# Recognition of a nickel transport protein by an antibody Fv

The target was a nickel transport protein from Alphaproteobacteria, or possibly a single domain of it. The antibody site consisted mostly of loops, with a few residues from the adjoining strands.

Target sequence: MTIRLTAVAVALLAAGAAHAHEPRKGPNGGTLVDAGAHHVELVASGTDVKVFVSDASDAPVAPDGFKGTAVVLVGGKPTRVTLAPAGGFLSGTLAAPTEGPVKGAVQLTGPDGKTSQAKFD

Starting heavy and light variable domains: VH: QVQLQQSGPRLVRPSQTLSLTCAISGDSVSNNSYYWNWIRQSPSRGLEWLGYTFYLSRWENDYAVSVKSRITVNPDTSRNQFTLQLNSVTPEDTALYYCARFYYPRGFDYWGQGTLVTVSS VL: QSALTQPASVSGSPGQSITISCTGTSSDVGGGYIVSWYQQHPDKAPKVLLYYVSKRPSGVSSRFSGSKSGNTASLTISGLQAEDQADYHCSSNDGVEPGVFGGGTKLTVL

The predicted pose of the binder on its target:
Amino acid sequence: MTIRLTAVAVALLAAGAAHAHEPRKGPNGGTLVDAGAHHVELVASGTDVKVFVSDASDAPVAPDGFKGTAVVLVGGKPTRVTLAPAGGFLSGTLAAPTEGPVKGAVQLTGPDGKTSQAKFD
Amino acid sequence: QVQLQQSGPRLVRPSQTLSLTCAISGDSVSNNSYYWNWIRQSPSRGLEWLGYTFYLSRWENDYAVSVKSRITVNPDTSRNQFTLQLNSVTPEDTALYYCARFYYPRGFDYWGQGTLVTVSS
Amino acid sequence: QSALTQPASVSGSPGQSITISCTGTSSDVGGGYIVSWYQQHPDKAPKVLLYYVSKRPSGVSSRFSGSKSGNTASLTISGLQAEDQADYHCSSNDGVEPGVFGGGTKLTVL
Repeated sequence: MTIRLTAVAVALLAAGAAHAHEPRKGPNGGTLVDAGAHHVELVASGTDVKVFVSDASDAPVAPDGFKGTAVVLVGGKPTRVTLAPAGGFLSGTLAAPTEGPVKGAVQLTGPDGKTSQAKFD
Repeated sequence: QVQLQQSGPRLVRPSQTLSLTCAISGDSVSNNSYYWNWIRQSPSRGLEWLGYTFYLSRWENDYAVSVKSRITVNPDTSRNQFTLQLNSVTPEDTALYYCARFYYPRGFDYWGQGTLVTVSS
Repeated sequence: QSALTQPASVSGSPGQSITISCTGTSSDVGGGYIVSWYQQHPDKAPKVLLYYVSKRPSGVSSRFSGSKSGNTASLTISGLQAEDQADYHCSSNDGVEPGVFGGGTKLTVL
């Protein structure tokens, strides 16, 4: 399925830079989705879960002061992962490995105490 | 206050191994927020990233394709330092070598003082 | 491995504005990745001057500004001063390596 091709064609017909707010490939190889005032990219490989945060203009946001939780489907079962700042992203470890695009959700609480969510279908 | 202090020989014979050390003060080599890098500078190639070591749940390394077969970057938590080992050097490896800390949102924010290494018979 | 193109040298007089370009590809500068600028005085290590295209670390003068258009990032120095004489390096990542550097630009203040 070529959702990106369809989205590009629609954008061209609209004659503008309007964003459709569809999930898109992030700069770190995952899927980038909206989460309140931020964009969130989820990358899962093996047992490593990495969540990259950016602002509304896609500028990277330091993970310091954020905390969060991811719930990732591993073999069809919801698996909870606690996220903590590391390496410019929020990091967590799954009990069992998973590969490729993952389904789930990420809940982030920023330094201001506000909580937002991102869903990954 | 973070400081990076380099040490190592300034003259190395062709085919030998170049070994440099970067001692860290004001931070920890195992701080999982930062990547610990080696970068070199020559008139013909400018600044050239060589590789890093990074601690998440385990030590991870990555190396530039141009040197990947000859390079190792090793942490030493007991001395709070990291080293560069570059095998089988040639005169083309003559350069000013730097260690540097990388913070994902901001780039290489702390640099060592530099070590000019000459590879010559 | 100098994947980013910078002019080898630029010059200007005190009080003028100058711009240094850094041209890459859609895979690095044009791809939404981090673009940073480093200032390097003679016999000194580079120092981060701008990050994420245009953000200034604490202590960096507002005379330094950055922008990006397409595959080209630009560093602008307004109100040029003698101490601005240095080498300037741009960098970006390309999704594989954290440091894809330009060839560097020597700024001479006349």

Residues are numbered sequentially along each chain, not by an antibody convention. All structures were computer models, and all effects on binding were predicted from them rather than measured.

The site included a target loop running through Asp58, Pro60 and Asp64, a glycine-rich loop from Pro85 to Phe89, and strands bearing Asp48 and Lys50. In the starting model, the heavy chain engaged the glycine-rich loop and shared the Pro60 loop with the light chain. Each trial was made on, and compared with, the best design so far, called the incumbent.

## 1. Heavy Ser33Phe

Heavy Ser33Phe was predicted to be strongly deleterious. The serine, in CDR-H1, had only grazed target Ala86, Gly87 and Gly88, and with phenylalanine the antibody could not be placed reliably. A bulky, wholly nonpolar ring may have been a poor partner for the polar backbone of this loop.

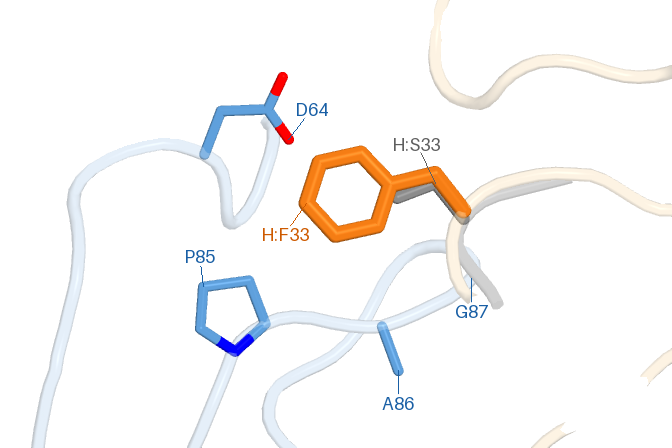
Heavy Ser33Phe near target Pro85, Ala86 and Gly87, with the old side chain in gray, the new one in orange and target residues in blue. The close-ups each come from a single predicted structure, whose polar contacts are dashed; the description keeps to bonds found in a majority of the models.

## 2. Heavy Tyr104Leu

Predicted binding was essentially unchanged by heavy Tyr104Leu, and the incumbent stayed. The CDR-H3 tyrosine had rested against target Pro60 and Gly88, whereas leucine met Phe52 and Gly88 in a shifted complex. Heavy Pro105 gained contact with target Gly88, while heavy Tyr35 lost its hydrogen bond to target Gly87. These gains and losses plausibly cancelled.

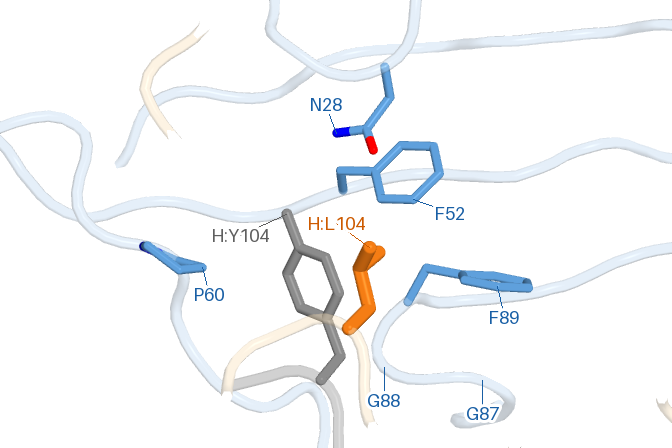
Heavy Tyr104Leu among target Phe52, Pro60, Gly87 and Gly88.

## 3. Heavy Asn32Ser

Heavy Asn32Ser was expected to reduce affinity greatly. This CDR-H1 asparagine had lain against target Ala86 and formed a backbone-to-backbone hydrogen bond with Gly87; the variant gave no dependable complex. Serine has the same backbone groups, so the asparagine side chain may have mattered through its packing or by shaping the loop.

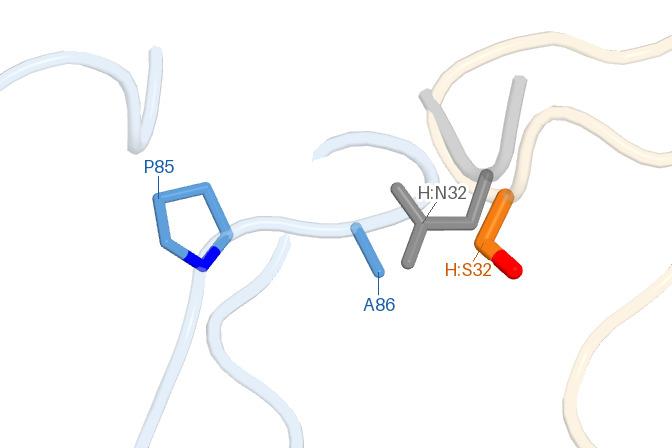
Heavy Asn32Ser beside target Pro85 and Ala86.

## 4. Heavy Leu56Gly and Tyr103Gln

With heavy Leu56Gly and Tyr103Gln together, predicted binding was much weaker. The CDR-H2 leucine had contacted target Phe89, and the CDR-H3 tyrosine had hydrogen-bonded to target Asp64. Glycine removed a nonpolar side chain and glutamine shortened a polar group's reach, but the resulting geometry was uncertain and neither substitution could be singled out.

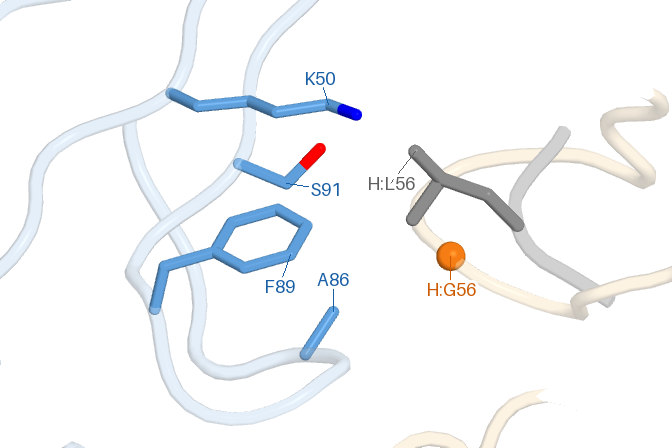
Heavy Leu56Gly with target Lys50, Phe89 and Ser91.

## 5. Heavy Phe54His

A large loss of affinity was predicted for heavy Phe54His. The phenylalanine, in CDR-H2, had covered target Gly87 and Phe89, and no trustworthy binding mode emerged with histidine. Glycine leaves its backbone open to a flat ring, and the smaller, more polar imidazole probably matched this surface and the neighboring phenyl group less well.

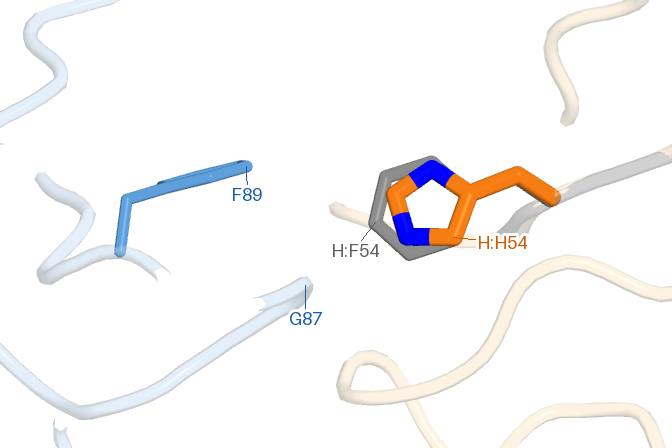
Heavy Phe54His, overlaid on the incumbent's pose, beside target Gly87 and Phe89.

## 6. Heavy Tyr35Asn and light Tyr52Thr

The pairing of heavy Tyr35Asn with light Tyr52Thr was predicted to be severely deleterious. Heavy Tyr35, in CDR-H1, had pressed against target Gly87 and hydrogen-bonded to its backbone. Light Tyr52, in CDR-L2, had bonded to the backbone of target Asp58 and Ala59 while lying against Ala59 and Pro60. The variant's placement was unresolved. Shorter polar side chains presumably could not combine reach and packing as tyrosine did, although their separate effects remained unknown.

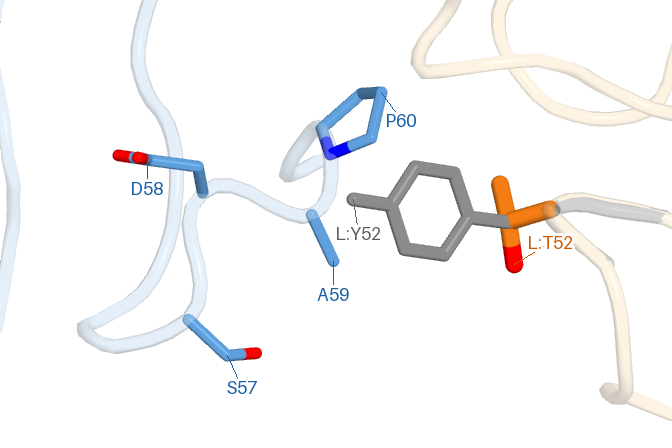
Light Tyr52Thr, superimposed on the incumbent's pose, along target Ser57 to Pro60.

## 7. Heavy Phe54Gln

Heavy Phe54Gln made predicted binding far weaker. A flexible amide replaced the ring that had met target Gly87 and Phe89, and the modelled complex became unreliable. Taken with the histidine result, this suggested a need for a broad nonpolar face at this position.

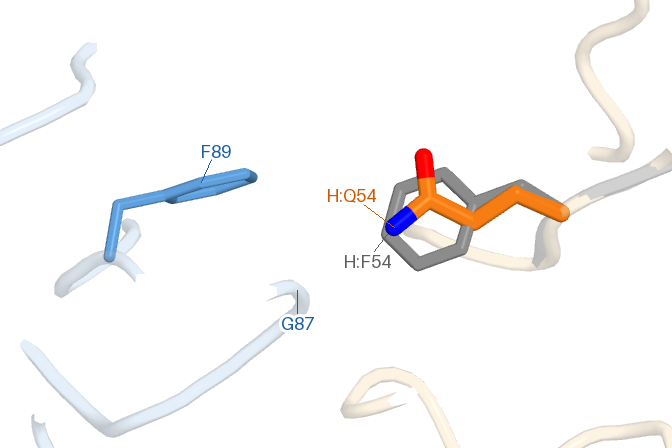
Heavy Phe54Gln, placed on the incumbent's pose, facing target Gly87 and Phe89.

## 8. Heavy Ser33Val and Tyr35Ser

Combining heavy Ser33Val and Tyr35Ser was expected to reduce affinity sharply. Valine put a branched, nonpolar group beside the target's glycine-rich loop, while the new serine was probably too short to reproduce the tyrosine's packing and hydrogen bond at target Gly87. No credible arrangement was obtained, and either change could have been responsible.

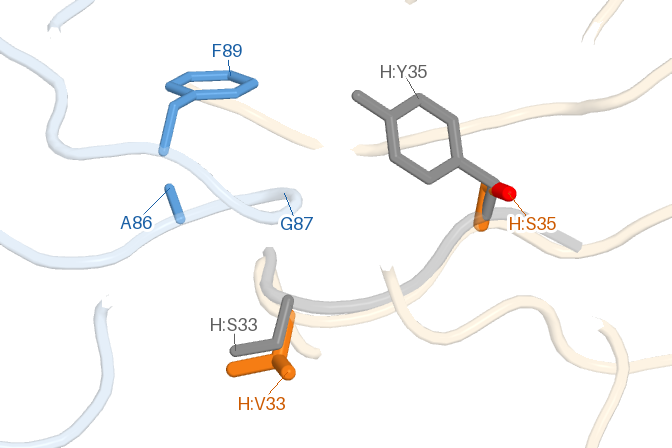
Heavy Ser33Val and Tyr35Ser, overlaid on the incumbent's pose, near target Ala86, Gly87 and Phe89.

## 9. Heavy Ser33His

Heavy Ser33His was expected to enhance affinity, and the variant became the incumbent. Where serine had merely brushed the glycine-rich loop, histidine formed a hydrogen bond with the backbone of target Pro85. Since phenylalanine had fared badly here, the benefit probably came from a polar group with sufficient reach, rather than from bulk alone.

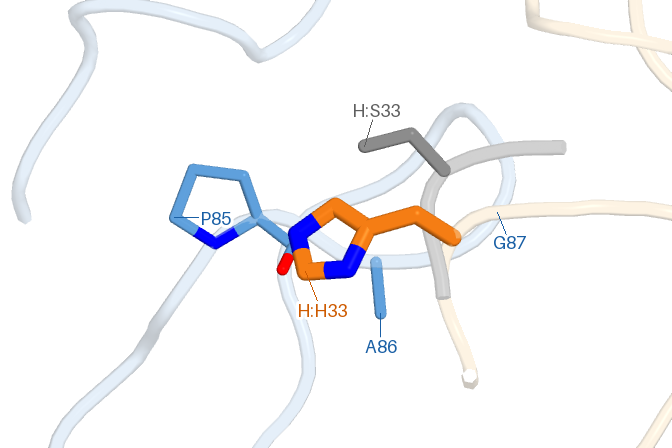
Heavy Ser33His beside target Pro85, Ala86 and Gly87.

## 10. Heavy Leu56Lys

Predicted binding was much weaker with heavy Leu56Lys. In the incumbent, the leucine lay against target Asp48 and Phe89. Lysine could in principle have paired with the aspartate, but the variant had no well-defined position on the target. The loss of compact nonpolar packing, or a positive charge close to target Lys50, may have been the cause.

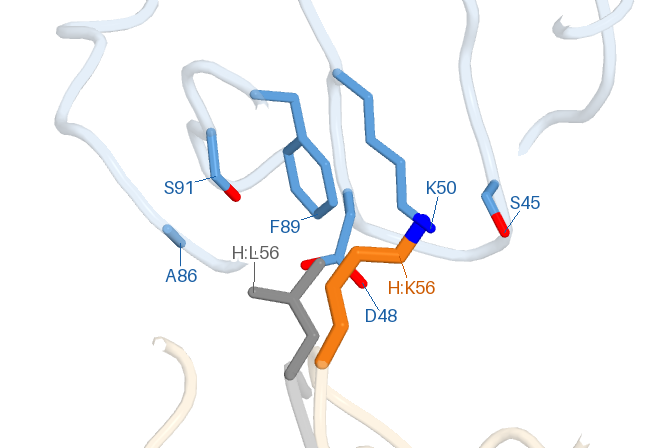
Heavy Leu56Lys, superimposed on the incumbent's pose, among target Asp48, Lys50, Phe89 and Ser91.

## 11. Heavy Tyr104Ile

Heavy Tyr104Ile was predicted to be highly deleterious. The tyrosine had been seated against target Pro60, Ala62, Pro63 and Gly88, and no new contacts could be assigned with confidence. Leucine had been tolerated, albeit in an earlier incumbent, so loss of the ring was an incomplete explanation. Isoleucine branches next to the backbone, a shape that may have suited CDR-H3 poorly.

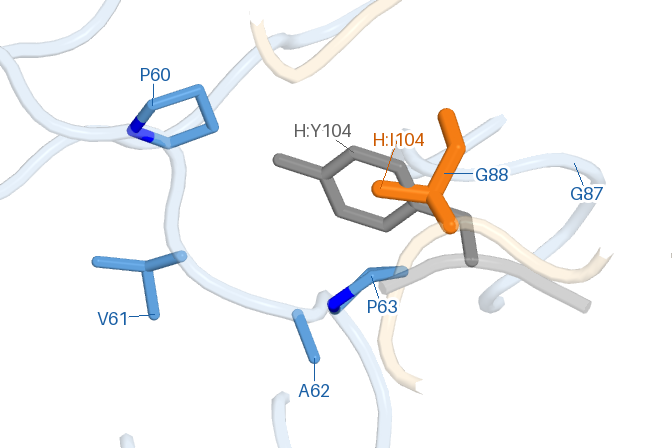
Heavy Tyr104Ile, placed on the incumbent's pose, with target Pro60 to Pro63 and Gly88.

## 12. Light Gly31Arg

Light Gly31Arg strengthened predicted binding and was carried forward. The CDR-L1 glycine had made no persistent contact, whereas arginine reached target Ser57 and Asp58 and formed a salt bridge with the latter. Heavy Tyr104 also gained a hydrogen bond to the backbone of target Pro60. These additions apparently outweighed any repulsion from nearby target Arg24.

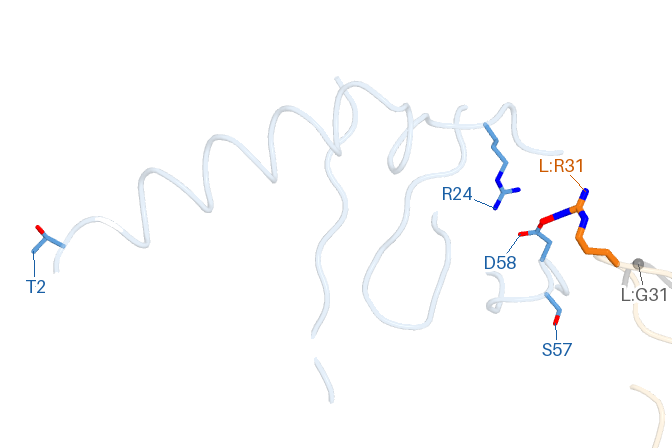
Light Gly31Arg with target Arg24, Ser57 and Asp58.

## 13. Heavy Ser57Arg and light Val96Glu

Heavy Ser57Arg with light Val96Glu was expected to reduce affinity. The CDR-H2 serine had hydrogen-bonded to target Asp48; arginine formed a salt bridge there and hydrogen bonds to target Ser91 and Thr93. Light residue 96, in CDR-L3, had no lasting contact before or after.

The complex shifted, however. Although light Tyr52 gained packing against target Ala59, heavy Leu56 lost contact with target Asp48, heavy Arg58 its hydrogen bond to target Ser45, and heavy Glu60 its salt bridge to target Lys50. The new bonds may have come at the expense of a better network, but the effects of the two substitutions were not separable.

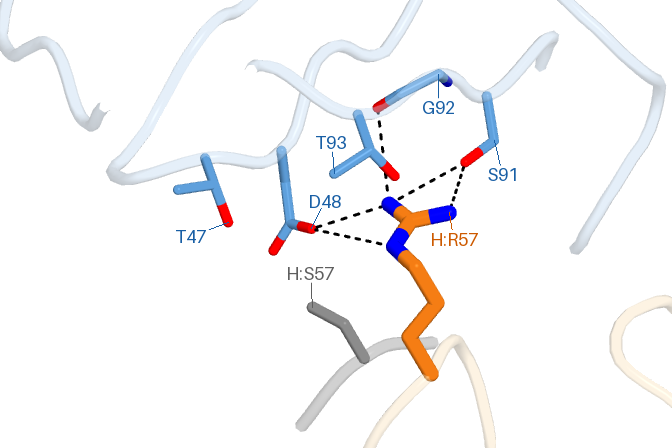
Heavy Ser57Arg near target Asp48, Ser91 and Thr93.

## 14. Heavy Tyr104Phe and light Asn93Leu

Together, heavy Tyr104Phe and light Asn93Leu were predicted to be beneficial, and both entered the incumbent. Phenylalanine kept the packing against target Pro60, Val61, Ala62 and Gly88, but gave up contact with Pro63 and the tyrosine's hydrogen bonds to the Pro60 and Val61 backbone. Light residue 93, in CDR-L3, did not consistently touch the target in either form. The contacts did not explain the gain, which could not be assigned to either substitution alone.

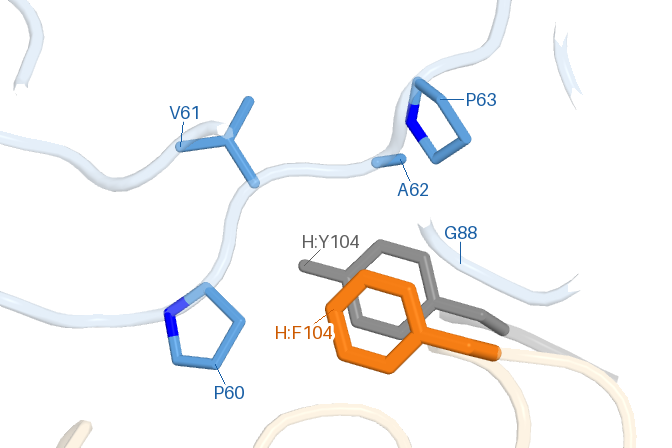
Heavy Tyr104Phe alongside target Pro60 to Pro63 and Gly88.

## 15. Heavy Asn32Ile and light Gly32Trp

Introducing heavy Asn32Ile and light Gly32Trp left predicted binding far weaker. The asparagine had maintained its backbone hydrogen bond with target Gly87, while the CDR-L1 glycine had skimmed target Asp58, Ala59 and Pro60. The variant could not be positioned with any assurance. Isoleucine may have disturbed CDR-H1, tryptophan may have crowded the target loop, or both.

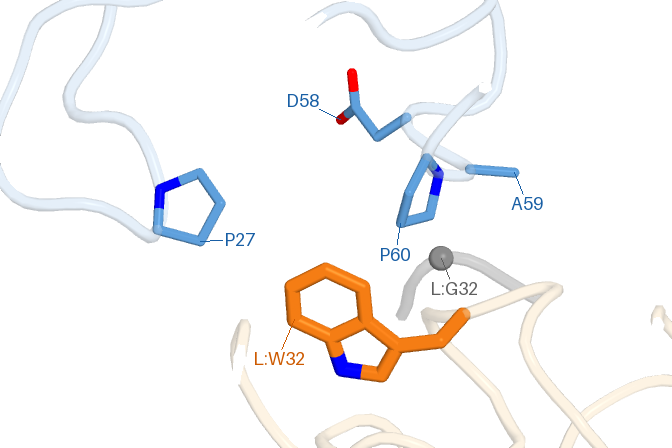
Light Gly32Trp, overlaid on the incumbent's pose, near target Pro27, Asp58, Ala59 and Pro60.

## 16. Heavy Arg58Thr

Heavy Arg58Thr was predicted to be roughly neutral and was not retained. The CDR-H2 arginine had formed a hydrogen bond with target Ser45 and a salt bridge with Glu99, and threonine replaced neither. Such polar contacts may have contributed little on balance, since forming them costs hydration and side-chain freedom.

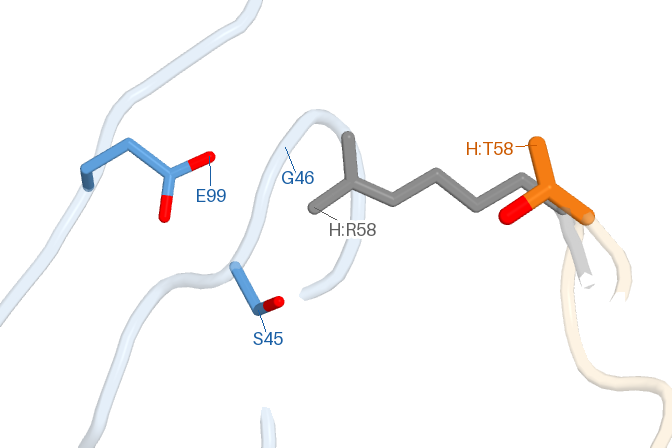
Heavy Arg58Thr with target Ser45, Gly46 and Glu99.

## 17. Heavy Ser57Phe

For heavy Ser57Phe, a steep reduction in affinity was expected. The serine's hydrogen bond to target Asp48 gave way to a nonpolar ring against that acidic residue. Heavy Leu56 lost contact with target Asp48, and heavy Arg58 left target Ser45 and Glu99 for a salt bridge with Asp48. As in the arginine trial, a large side chain here appeared to unsettle the neighboring CDR-H2 contacts.

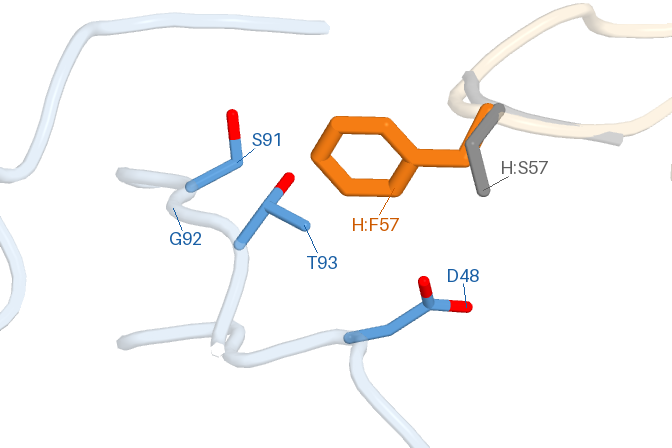
Heavy Ser57Phe near target Asp48, Ser91 and Thr93, with the incumbent overlaid on the variant's pose.

## The resulting design

The best design was that of trial 14, carrying heavy Ser33His and Tyr104Phe with light Gly31Arg and Asn93Leu. Its predicted binding was far stronger than that of the starting antibody, and its interface was modelled with confidence.

Final sequences: VH: QVQLQQSGPRLVRPSQTLSLTCAISGDSVSNNHYYWNWIRQSPSRGLEWLGYTFYLSRWENDYAVSVKSRITVNPDTSRNQFTLQLNSVTPEDTALYYCARFYFPRGFDYWGQGTLVTVSS VL: QSALTQPASVSGSPGQSITISCTGTSSDVGRGYIVSWYQQHPDKAPKVLLYYVSKRPSGVSSRFSGSKSGNTASLTISGLQAEDQADYHCSSLDGVEPGVFGGGTKLTVL

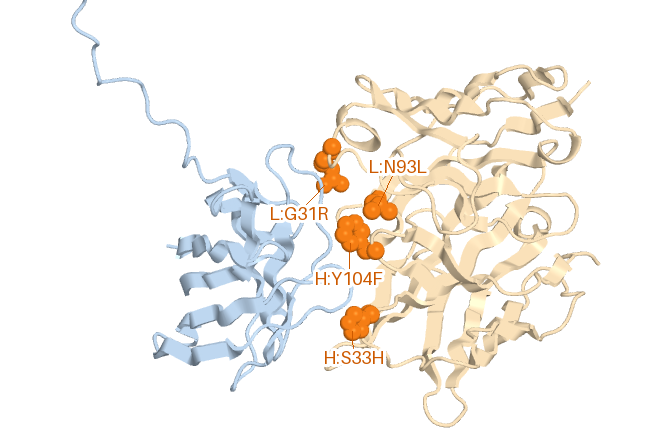
The whole final complex, with the target in pale blue, the antibody in pale orange and the side chains that differ from the start as orange spheres.

## What this target wants from a binder

The predictions favored close recognition of the target's Pro85 to Phe89 loop, much of it through the backbone. The preferred residues were asparagine at heavy 32, a hydrogen-bonding histidine at heavy 33, and nonpolar phenylalanine and leucine at heavy 54 and 56 against target Phe89. Tyrosines at heavy 35, heavy 103 and light 52 supplied hydrogen bonds and appeared worth keeping, although they were replaced only in paired substitutions.

Between target Pro60 and Gly88, the predictions favored a ring at heavy 104, with phenylalanine preferred in the company of light Leu93; leucine at heavy 104 was tolerated in the starting design. Arginine was favored at light 31 near target Asp58, although its salt bridge was not among the final model's contacts. Heavy 57 was best left as a small hydrogen-bond donor to target Asp48, whereas the arginine at heavy 58 seemed dispensable.

The changes to avoid, on these predictions, were polar replacements at heavy 54, lysine at heavy 56, serine at heavy 32, phenylalanine at heavy 33, isoleucine at heavy 104 and bulk at heavy 57.